# Nanobody mutations at a helical site on a UPF0303 protein

The problem at this site was to cover hydrophobic side chains while satisfying the acids and other polar groups interspersed among them. The target was the actinomycete UPF0303 protein CSO01_08840, and the binder was a 125-residue nanobody. All structures and binding outcomes here came from computation, and none was measured.

Target sequence: MGRTGTAIEPAPVPVAAPAALPATSPPRARHGRPCHDALMSTAHLAEQIAHVEQQEHDLLFRRFTHDDAWQLGCMLVELATERALPVTIDVRRGRQQVFHAARPGTVPDNDRWIERKVRVVERFDASSYLVGLRLHHAGTSLKKFGLPAQEYAAAGGAFPVRIEDAGLVGVVTVSGLSQADDHALVVEAIRAFLA

Starting nanobody: QVQLVESGGGSVQAGGSLRLSCAASGNTSRLFAMGWFRQGPGKEREGVASITLKLNKTYYTDSVKGRFTISQDNAKNTIYLQMNSLKPEDTAMYFCAGAINYSEKKLAPEVYDYWGRGTQVTVSS

Here is the predicted structure of the unmutated complex.
């Protein structure tokens, strides 16, 4: 099922495994030039970062009232219902949870993923997807910041609500799909709201 | 408060067409969805068509699919109902309605918060 738990990080809990036999040498058969592949992967990642940075620059709110947050949540519920998406949707204004809806196919763990994603947005003033991309590009992790995985997830799906000249005033979050799809669903709803 | 005003009703022969309009005024930014409902002689009010405004998603009752089209003009805060191939059983008072909340029941009158006074549509044999 790999909902949000497989988006950036592997298995959620370390399991004591039987002693493994030593690994053999990696297979040689696929000789892509490692240096070339690394450069393309790095360049592709940099393009993704720039794209998401542009999204966050362009998708600014003029206001974000309780009714705005509610309407945005309702829009996400409609998109999810029409597409039979097993997502939990959360919209916050400041620290207040204005909207929260768990659609069929989700579990209580989705609420934990939402909290972990929201904390990343609040800590870094950037979408949880963008933070994840930046960490990947820099070859590092939230551990560098002393941030426990139980409380923070740099995985796509939480997006900052920013007002011009006022900054971060809320967070829109989806949990239940791949991190890229969670992020894309939130962005789609925000674009429609702002259109 | 939201006010909804219907227009475009009238009499037409079977097979004809009419276009209804509903202009919304007041606190229209709160509206999530709008729809058309009808009440025929001796019948309960029933949903005909609805639209989720910011998503432009439309829903229809089975008896009107292929004949009626709901649409909107966001600049005018107005929705329309284009009614083609009209039948005598389409005769009813037609009401515009607005909702502030999401509901899975797109065409249920009980989930709509604001209502117009209605416009009569009469389809003669």
């Amino acid at each position: 099922m790999g909902r949000t738990g497989t988006a950036i990080e592997p298995a959620p809990v370390p399991v004591a495994a039987p002693a493994a036999l030593p690994a053999t040498s990696p297979p040689r058969a696929r000789h892509g030039r490692p240096c070339h592949d690394a450069l393309m992967s790095t360049a592709h990642l940099a393009e993704q970062i720039a794209h998401v940075e542009q999204q966050e620059h362009d998708l600014l709110f003029r206001r974000f009232t309780h009714d705005d947050a509610w309407q945005l949540g309702c829009m996400l519920v409609e998109l999810a219902t029409e597409r039979a998406l097993p997502v939990t949707i959360d919209v916050r204004r400041g620290r207040q949870q204005v909207f929260h809806a768990a659609r069929p196919g989700t579990v209580p763990d989705n609420d934990r993923w939402i909290e972990r994603k929201v904390r990343v947005v609040e800590r870094f003033d950037a979408s949880s997807y963008l933070v994840g991309l930046r960490l990947h590009h820099a070859g590092t992790s939230l551990k560098k910041f002393g941030l426990p995985a139980q409380e923070y997830a740099a995985a796509g799906g939480a997006f900052p609500v920013r007002i011009e000249d006022a900054g971060l005033v809320g967070v829109v979050t989806v949990s239940g799909l791949s991190q890229a799809d969670d992020h894309a669903l939130v962005v789609e709803a925000i674009r429609a709201f702002l259109a | 408060q939201v006010q909804l005003v219907e227009s475009g009703g009238g009499s037409v022969q079977a097979g004809g067409s009419l276009r209804l309009s509903c202009a919304a005024s007041g606190n229209t930014s709160r509206l999530f969805a709008m729809g058309w409902f009808r009440q025929g002689p001796g019948k309960e009010r029933e949903g005909v068509a609805s639209i989720t405004l910011k998503l432009n998603k439309t829903y229809y009752t089975d008896s009107v699919k292929g004949r009626f089209t709901i649409s909107q003009d966001n600049a005018k805060n107005t929705i329309y109902l284009q009614m083609n191939s009209l039948k005598p059983e389409d005769t009813a008072m037609y009401f515009c309605a607005g909702a502030i909340n999401y509901s899975e029941k797109k065409l249920a009158p009980e989930v709509y918060d604001y209502w117009g006074r209605g416009t009569q549509v009469t389809v003669s044999s």

Numbering runs sequentially along each chain, without an antibody scheme.

In the starting model, binder Phe32, Leu55 and Tyr102 covered a helical stretch that included target Cys74, Met75, Val77, Glu78 and Leu79. Binder Arg30, Lys57, Glu104 and Lys106 formed salt bridges with target Asp67, Glu82, Arg103 and Glu78, respectively. Each variant was made from the running best and compared with it.

## 1. Arg30 to Ile

With Arg30 changed to Ile in CDR1, the predicted verdict for binding was a large impairment. The salt bridge to target Asp67 gave way to glancing contact with Asp67 and Gln71, and binder Thr52 lost its hydrogen bond to target Glu78. In this background, losing the charge pair may have contributed. The starting design stayed the running best.

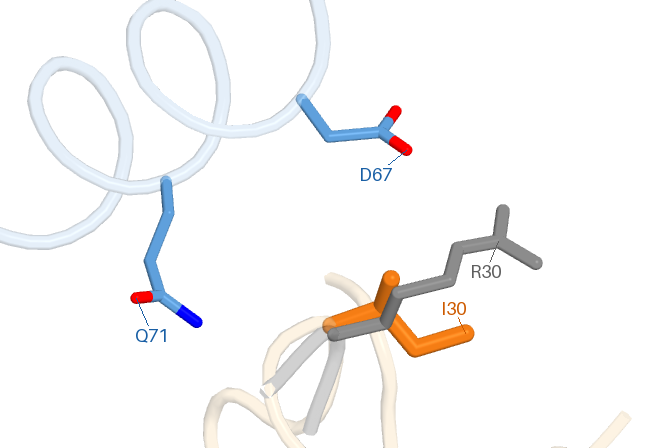
Arg30 to Ile near target Asp67 and Gln71, with the old side chain gray, the new one orange and target residues blue. These views use one predicted model apiece and draw its polar contacts as dashes; the text follows the consensus of the predictions, so the two can differ.

## 2. Ala99 to Arg

Ala99 to Arg in CDR3 was a predicted improvement and became the running best. Neither side chain touched the target consistently. Binder Arg30 gained a backbone hydrogen bond to target Gln71, while binder Lys54 left Gln71 and Lys106 lost its salt bridge to target Glu78. These shifts did not clearly explain the gain, though added positive charge might suit an acidic site.

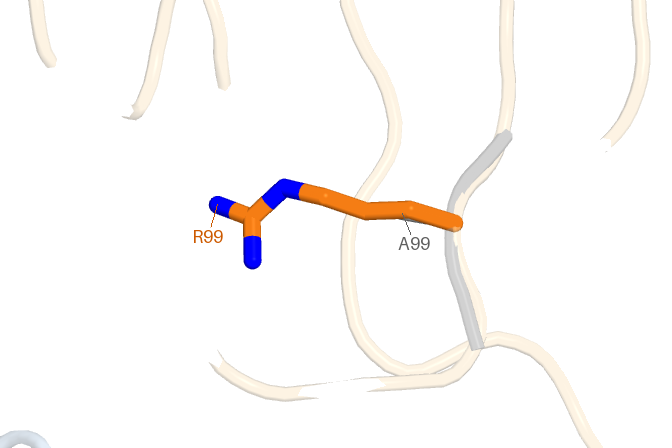
Ala99 to Arg, with the old binder laid onto the new pose and no target residue close enough to draw.

## 3. Thr52 to Phe

The modelled grip of the Thr52 to Phe variant loosened, and it was set aside. This CDR2 threonine had touched and hydrogen-bonded to target Glu78; phenylalanine lay against Met75 and Glu78 without that bond. Binder Phe32 and Tyr102 gained contacts, but Ser29, Arg30 and Leu31 lost their backbone hydrogen bonds to target Gln71. The bulky ring may have displaced CDR1.

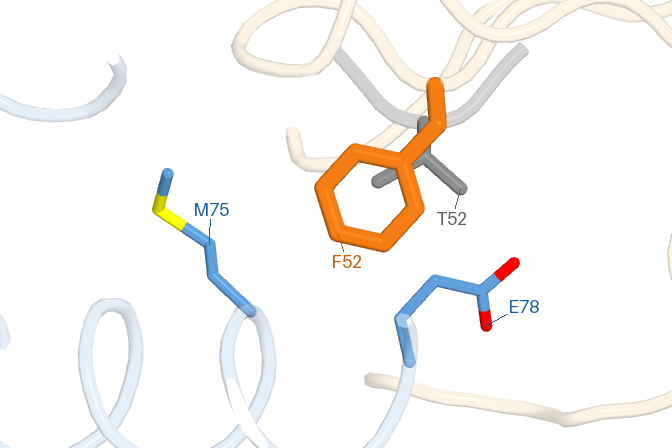
Thr52 to Phe beside target Met75 and Glu78.

## 4. Tyr102 to Arg

When Tyr102 in CDR3 became Arg, predicted binding was greatly impaired, and the mutation was dropped. Tyrosine had covered target Cys74, Val77, Glu78 and Thr81 and hydrogen-bonded to Thr81. The variant could not be placed reliably on the target. Despite the nearby acid, a flexible, charged chain was probably a poor substitute for a broad ring.

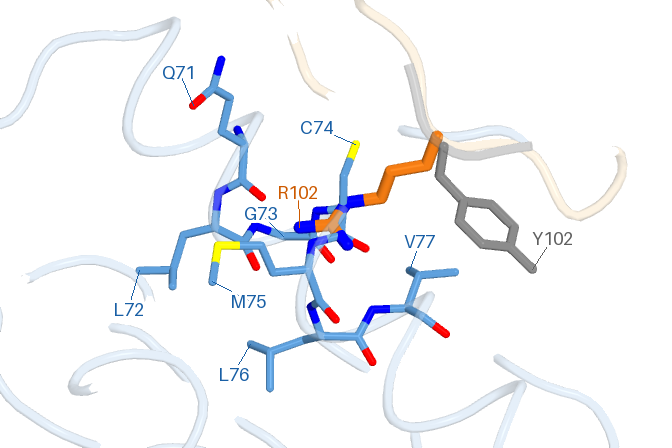
Tyr102 to Arg, laid onto the earlier design's pose, with target residues including Cys74, Met75 and Val77.

## 5. Tyr102 to Phe

Tyr102 to Phe was likely a wash for predicted binding, so tyrosine stayed. Phenylalanine covered the same target residues without the hydrogen bond to Thr81. Binder Lys106 regained its salt bridge to target Glu78, while binder Lys57 lost its bridge to target Glu82. The ring appeared to matter more than the hydroxyl.

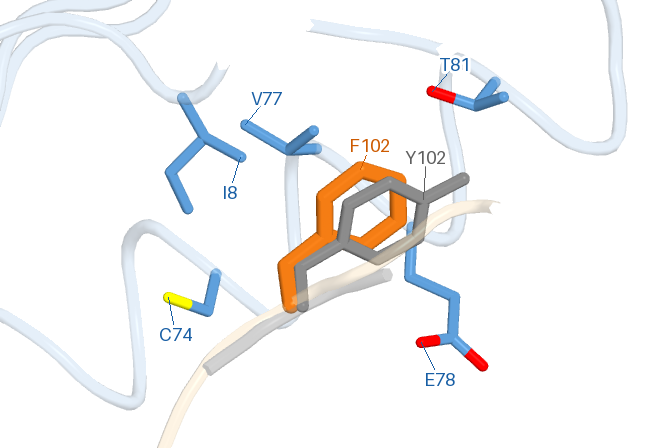
Tyr102 to Phe with target Cys74, Val77, Glu78 and Thr81.

## 6. Leu31 to His and Leu55 to Val

The computed grip of the variant combining Leu31 to His with Leu55 to Val loosened sharply, and neither was kept. Leu31 in CDR1 had made a backbone hydrogen bond to target Gln71, and Leu55 in CDR2 had rested against target Met75, Glu78 and Leu79. No dependable pose emerged. Valine may have been too short, but the mutations' effects could not be separated.

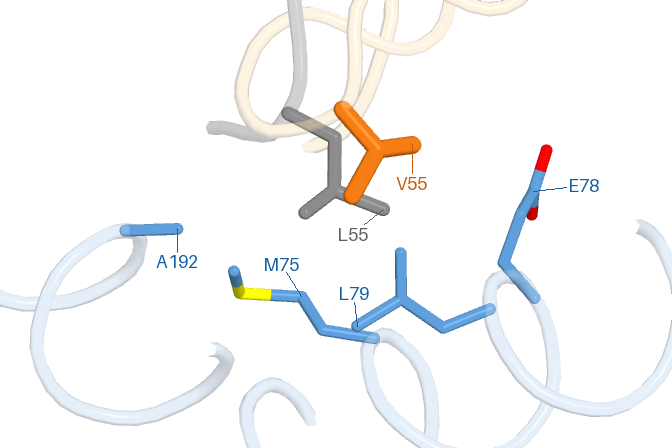
Leu55 to Val near target Met75, Glu78, Leu79 and Ala192.

## 7. Phe32 to Ile and Lys106 to Val

Introducing Phe32 to Ile with Lys106 to Val brought a large predicted impairment, and the pair was discarded. Phe32 in CDR1 had sat against target Cys74 and Met75, whereas Lys106 in CDR3 only grazed target Glu78. The variant's placement was uncertain. Loss of the ring was a plausible cause, though this pair did not isolate it.

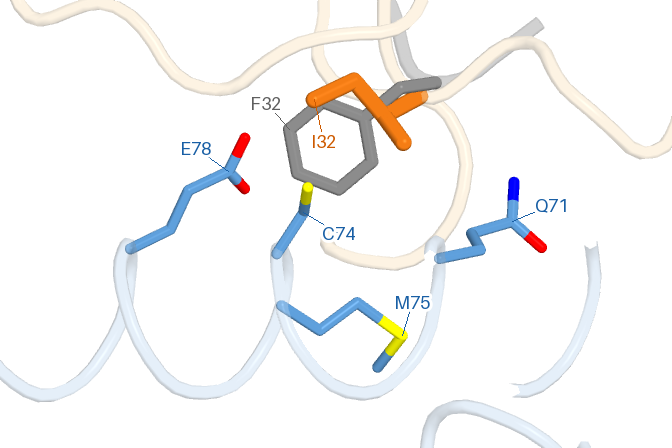
Phe32 to Ile with target Gln71, Cys74, Met75 and Glu78.

## 8. Arg30 to Thr

Arg30 to Thr was predicted to make little difference and was not adopted. Arginine's backbone hydrogen bond to target Gln71 gave way to light contact with Asp67 and Gln71. Binder Phe32 reached target Glu78, while binder Lys57 and Tyr59 lost their polar links to target Glu82.

Arg30 had no steady salt bridge to lose in this background, which may explain the contrast with isoleucine. Threonine's polarity may also have suited the position better.

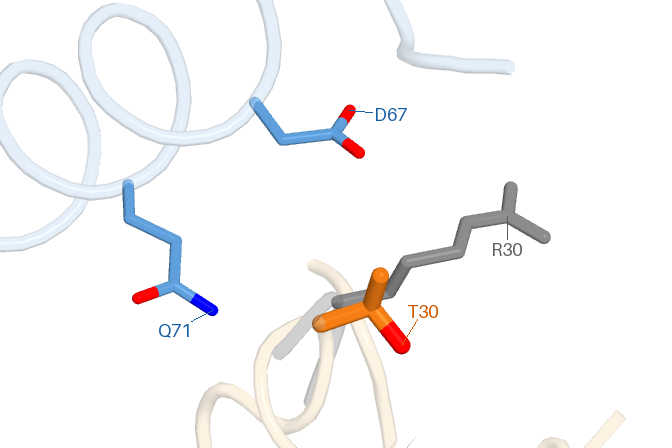
Arg30 to Thr near target Asp67 and Gln71.

## 9. Lys57 to Pro

The predicted grip of the Lys57 to Pro variant weakened greatly, so this CDR2 lysine stayed. Proline still touched target Glu82 but could not form a salt bridge. Binder Ser29 and Arg30 lost their backbone hydrogen bonds to target Gln71, and binder Lys54 left target Met75, although Lys106 regained its bridge to target Glu78. The Lys57 bridge had vanished harmlessly in other variants, so backbone distortion by proline seemed the likelier cause.

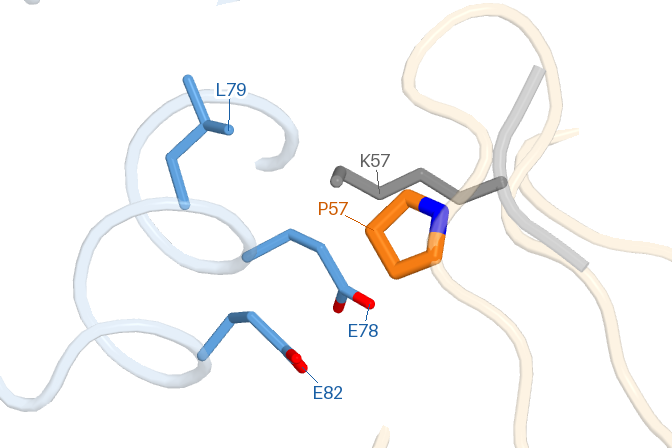
Lys57 to Pro with target Glu78, Leu79 and Glu82.

## 10. Phe32 to Leu

With Phe32 replaced by Leu, the computed verdict was a large impairment, and the variant was dropped. Phenylalanine had contacted target Cys74 and Met75; leucine contacted Gln71 and Cys74. Binder Leu55 also left Met75, and binder Thr52 lost its hold on target Glu78, although Arg99 gained a salt bridge to that acid. The ring may have supported the neighboring CDR2 contacts.

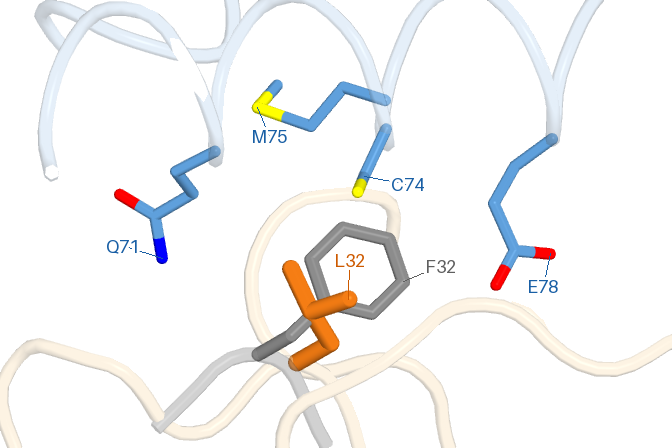
Phe32 to Leu with target Gln71, Cys74, Met75 and Glu78.

## 11. Phe32 to Asp and Tyr59 to Phe

Phe32 to Asp with Tyr59 to Phe was a major predicted setback, and neither was retained. No credible complex was modelled. Aspartate put a charge where the ring had met target Cys74 and Met75, and Phe59 in CDR2 lacked the hydroxyl that had bonded to target Glu78 and Glu82. Either mutation could have contributed.

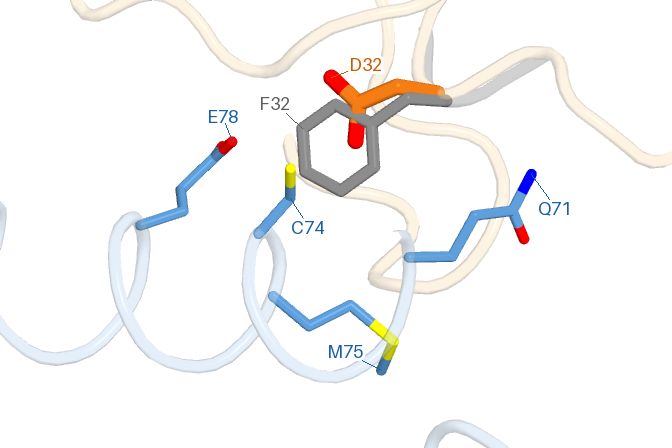
Phe32 to Asp, laid onto the earlier design's pose, with target Gln71, Cys74, Met75 and Glu78.

## 12. Leu55 to Thr

The modelled grip of the Leu55 to Thr variant loosened markedly, so leucine stayed. Its contacts with target Met75, Glu78 and Leu79 had no counterpart, because the variant found no reliable pose. Threonine is short and beta-branched like the valine tried earlier, and also polar. This patch probably needed leucine's hydrophobic reach.

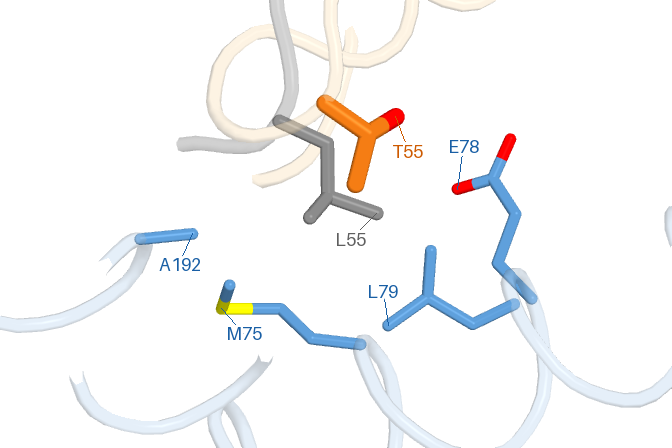
Leu55 to Thr near target Met75, Glu78, Leu79 and Ala192.

## 13. Phe32 to Met

When Phe32 became Met, predicted binding was severely impaired, and the mutation was rejected. Phenylalanine had covered target Cys74 and Met75, but the methionine variant could not be positioned with confidence. Together with the leucine result, this suggested that hydrophobicity alone was insufficient and that a flat, rigid ring mattered.

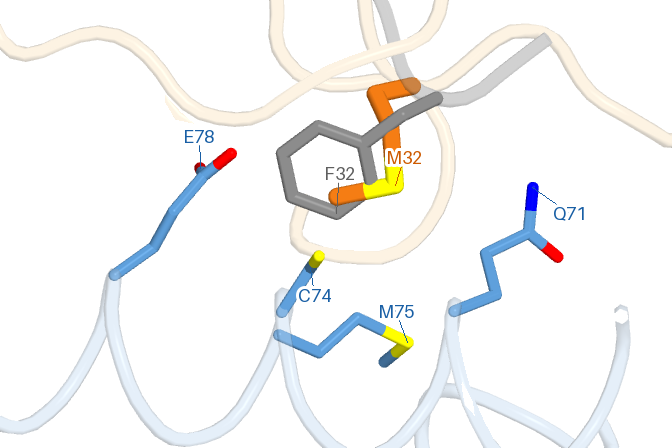
Phe32 to Met with target Gln71, Cys74, Met75 and Glu78.

## 14. Tyr102 to Trp

Tyr102 to Trp was a computed improvement and joined Arg99 in the running best. Tryptophan covered target Cys74, Val77, Glu78 and Thr81 as tyrosine had, without the hydrogen bond to Thr81. Binder Phe32 gained contact with target Glu78, and binder Lys106 regained its salt bridge there. The larger ring probably covered the helix more fully.

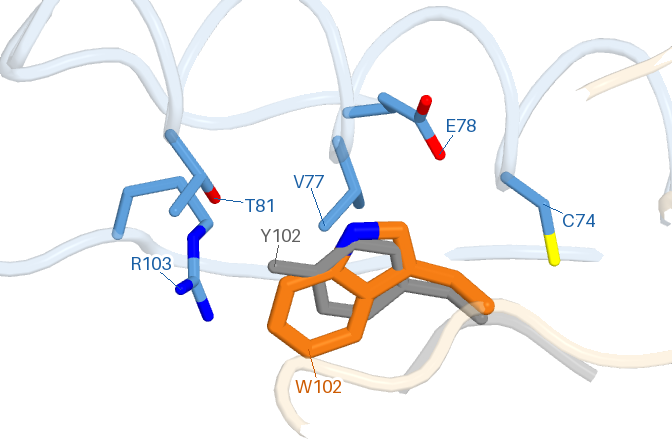
Tyr102 to Trp with target Cys74, Val77, Glu78, Thr81 and Arg103.

## 15. Thr52 to Val and Ile100 to Pro

The predicted grip of the variant combining Thr52 to Val with Ile100 to Pro tightened, and both entered the running best. Valine kept threonine's size and its contact with target Glu78 but lost the hydrogen bond; binder Trp102 now bonded to that acid. Ile100 in CDR3 had only brushed target Trp70, whereas Pro100 made a backbone hydrogen bond to target Gln71.

Binder Ser29 and Leu31 lost their backbone bonds to Gln71, and Phe32 left Glu78. Proline may have stiffened CDR3 usefully, but neither mutation could be credited alone.

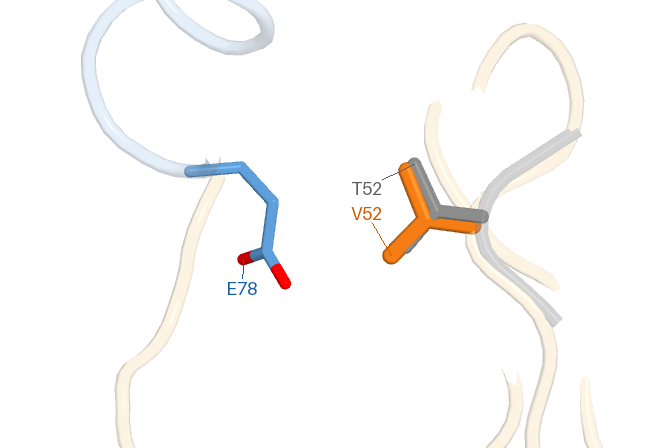
Thr52 to Val beside target Glu78.

## 16. Trp102 to Ile

Changing Trp102 to Ile brought a large predicted impairment, so tryptophan stayed. Isoleucine still touched target Cys74 and Val77 but lost the contacts with Glu78 and Thr81, including the hydrogen bond to Glu78. Binder Phe32 regained contact with Glu78, while Ser29 lost a hydrogen bond to target Arg63. Isoleucine seemed too small for a surface that each aromatic residue had spanned.

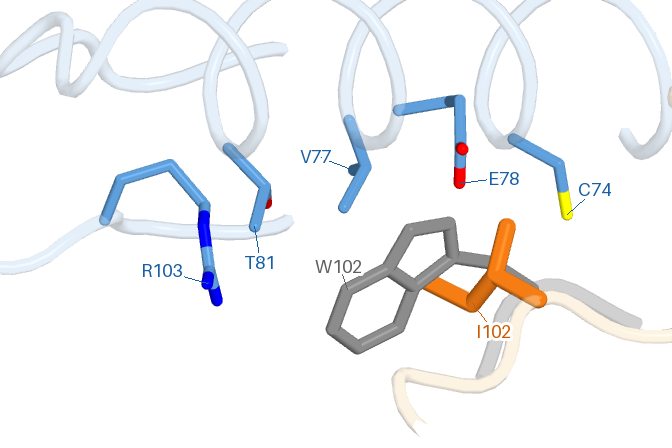
Trp102 to Ile with target Cys74, Val77, Glu78, Thr81 and Arg103.

## 17. Leu31 to Ile

Leu31 to Ile was likely a wash in the predictions and was not carried forward. Both residues merely skimmed target Gln71, and no other contact changed. This peripheral position apparently tolerated a similar hydrophobic side chain.

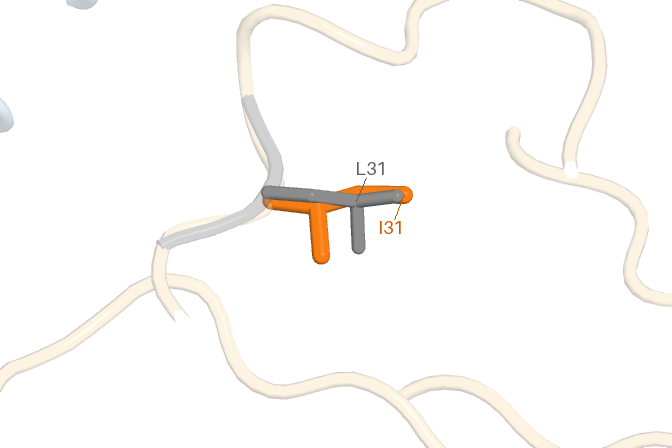
Leu31 to Ile, with the old binder laid onto the new pose and no target residue close enough to draw.

## 18. Leu31 to Asp

The computed grip of the Leu31 to Asp variant loosened greatly, and it was discarded. No trustworthy pose emerged, a result that leucine's faint contact with target Gln71 did not explain. Aspartate may have been repelled by the acidic site or disturbed the shape of CDR1.

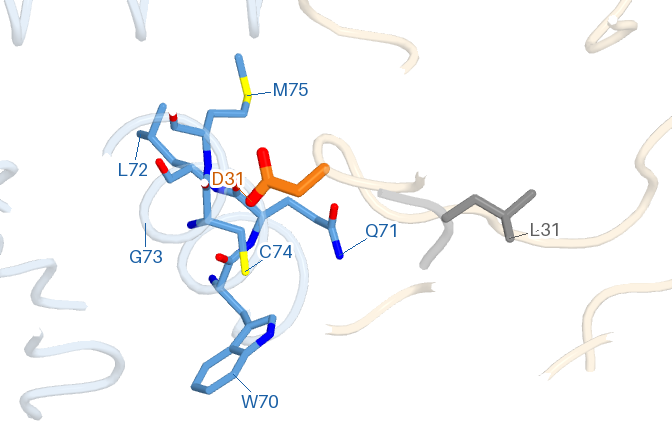
Leu31 to Asp, laid onto the earlier design's pose, with target residues including Trp70, Gln71, Cys74 and Met75.

## The resulting design

The overall best was variant 15, carrying Thr52 to Val, Ala99 to Arg, Ile100 to Pro and Tyr102 to Trp. Its predicted binding was far better than that of the start, and its interface was modelled with confidence.

Final nanobody: QVQLVESGGGSVQAGGSLRLSCAASGNTSRLFAMGWFRQGPGKEREGVASIVLKLNKTYYTDSVKGRFTISQDNAKNTIYLQMNSLKPEDTAMYFCAGRPNWSEKKLAPEVYDYWGRGTQVTVSS

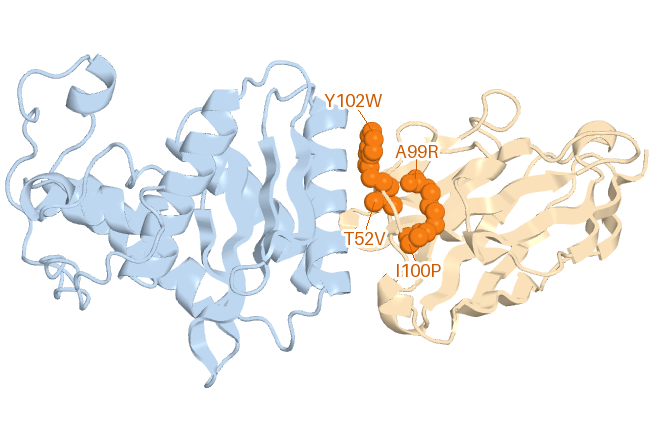
The whole final complex, with the target pale blue, the binder pale orange and side chains that differ from the start as orange spheres.

## What the predictions favored at this site

The predictions favored a hydrophobic core: binder Phe32 against target Cys74 and Met75, binder Leu55 against target Met75 and Leu79, and an aromatic residue at binder position 102 across target Cys74, Val77, Glu78 and Thr81. Tryptophan was the best tried there. They also favored Arg99, and compact Val52 together with Pro100.

Polar contacts ringed this core in the final model. Binder Arg30, Lys57 and Lys106 paired with target Asp67, Glu82 and Glu78, respectively. Binder Tyr59 hydrogen-bonded to target Glu78, Asn101 to target Trp70, and Lys54 to the backbone of target Phe193. Several salt bridges came and went between variants, so they appeared less decisive than the core.

The predictions argued against nonaromatic residues at binder positions 32 and 102, a short side chain at 55, a bulky ring at 52, proline at 57, isoleucine at 30 and aspartate at 31.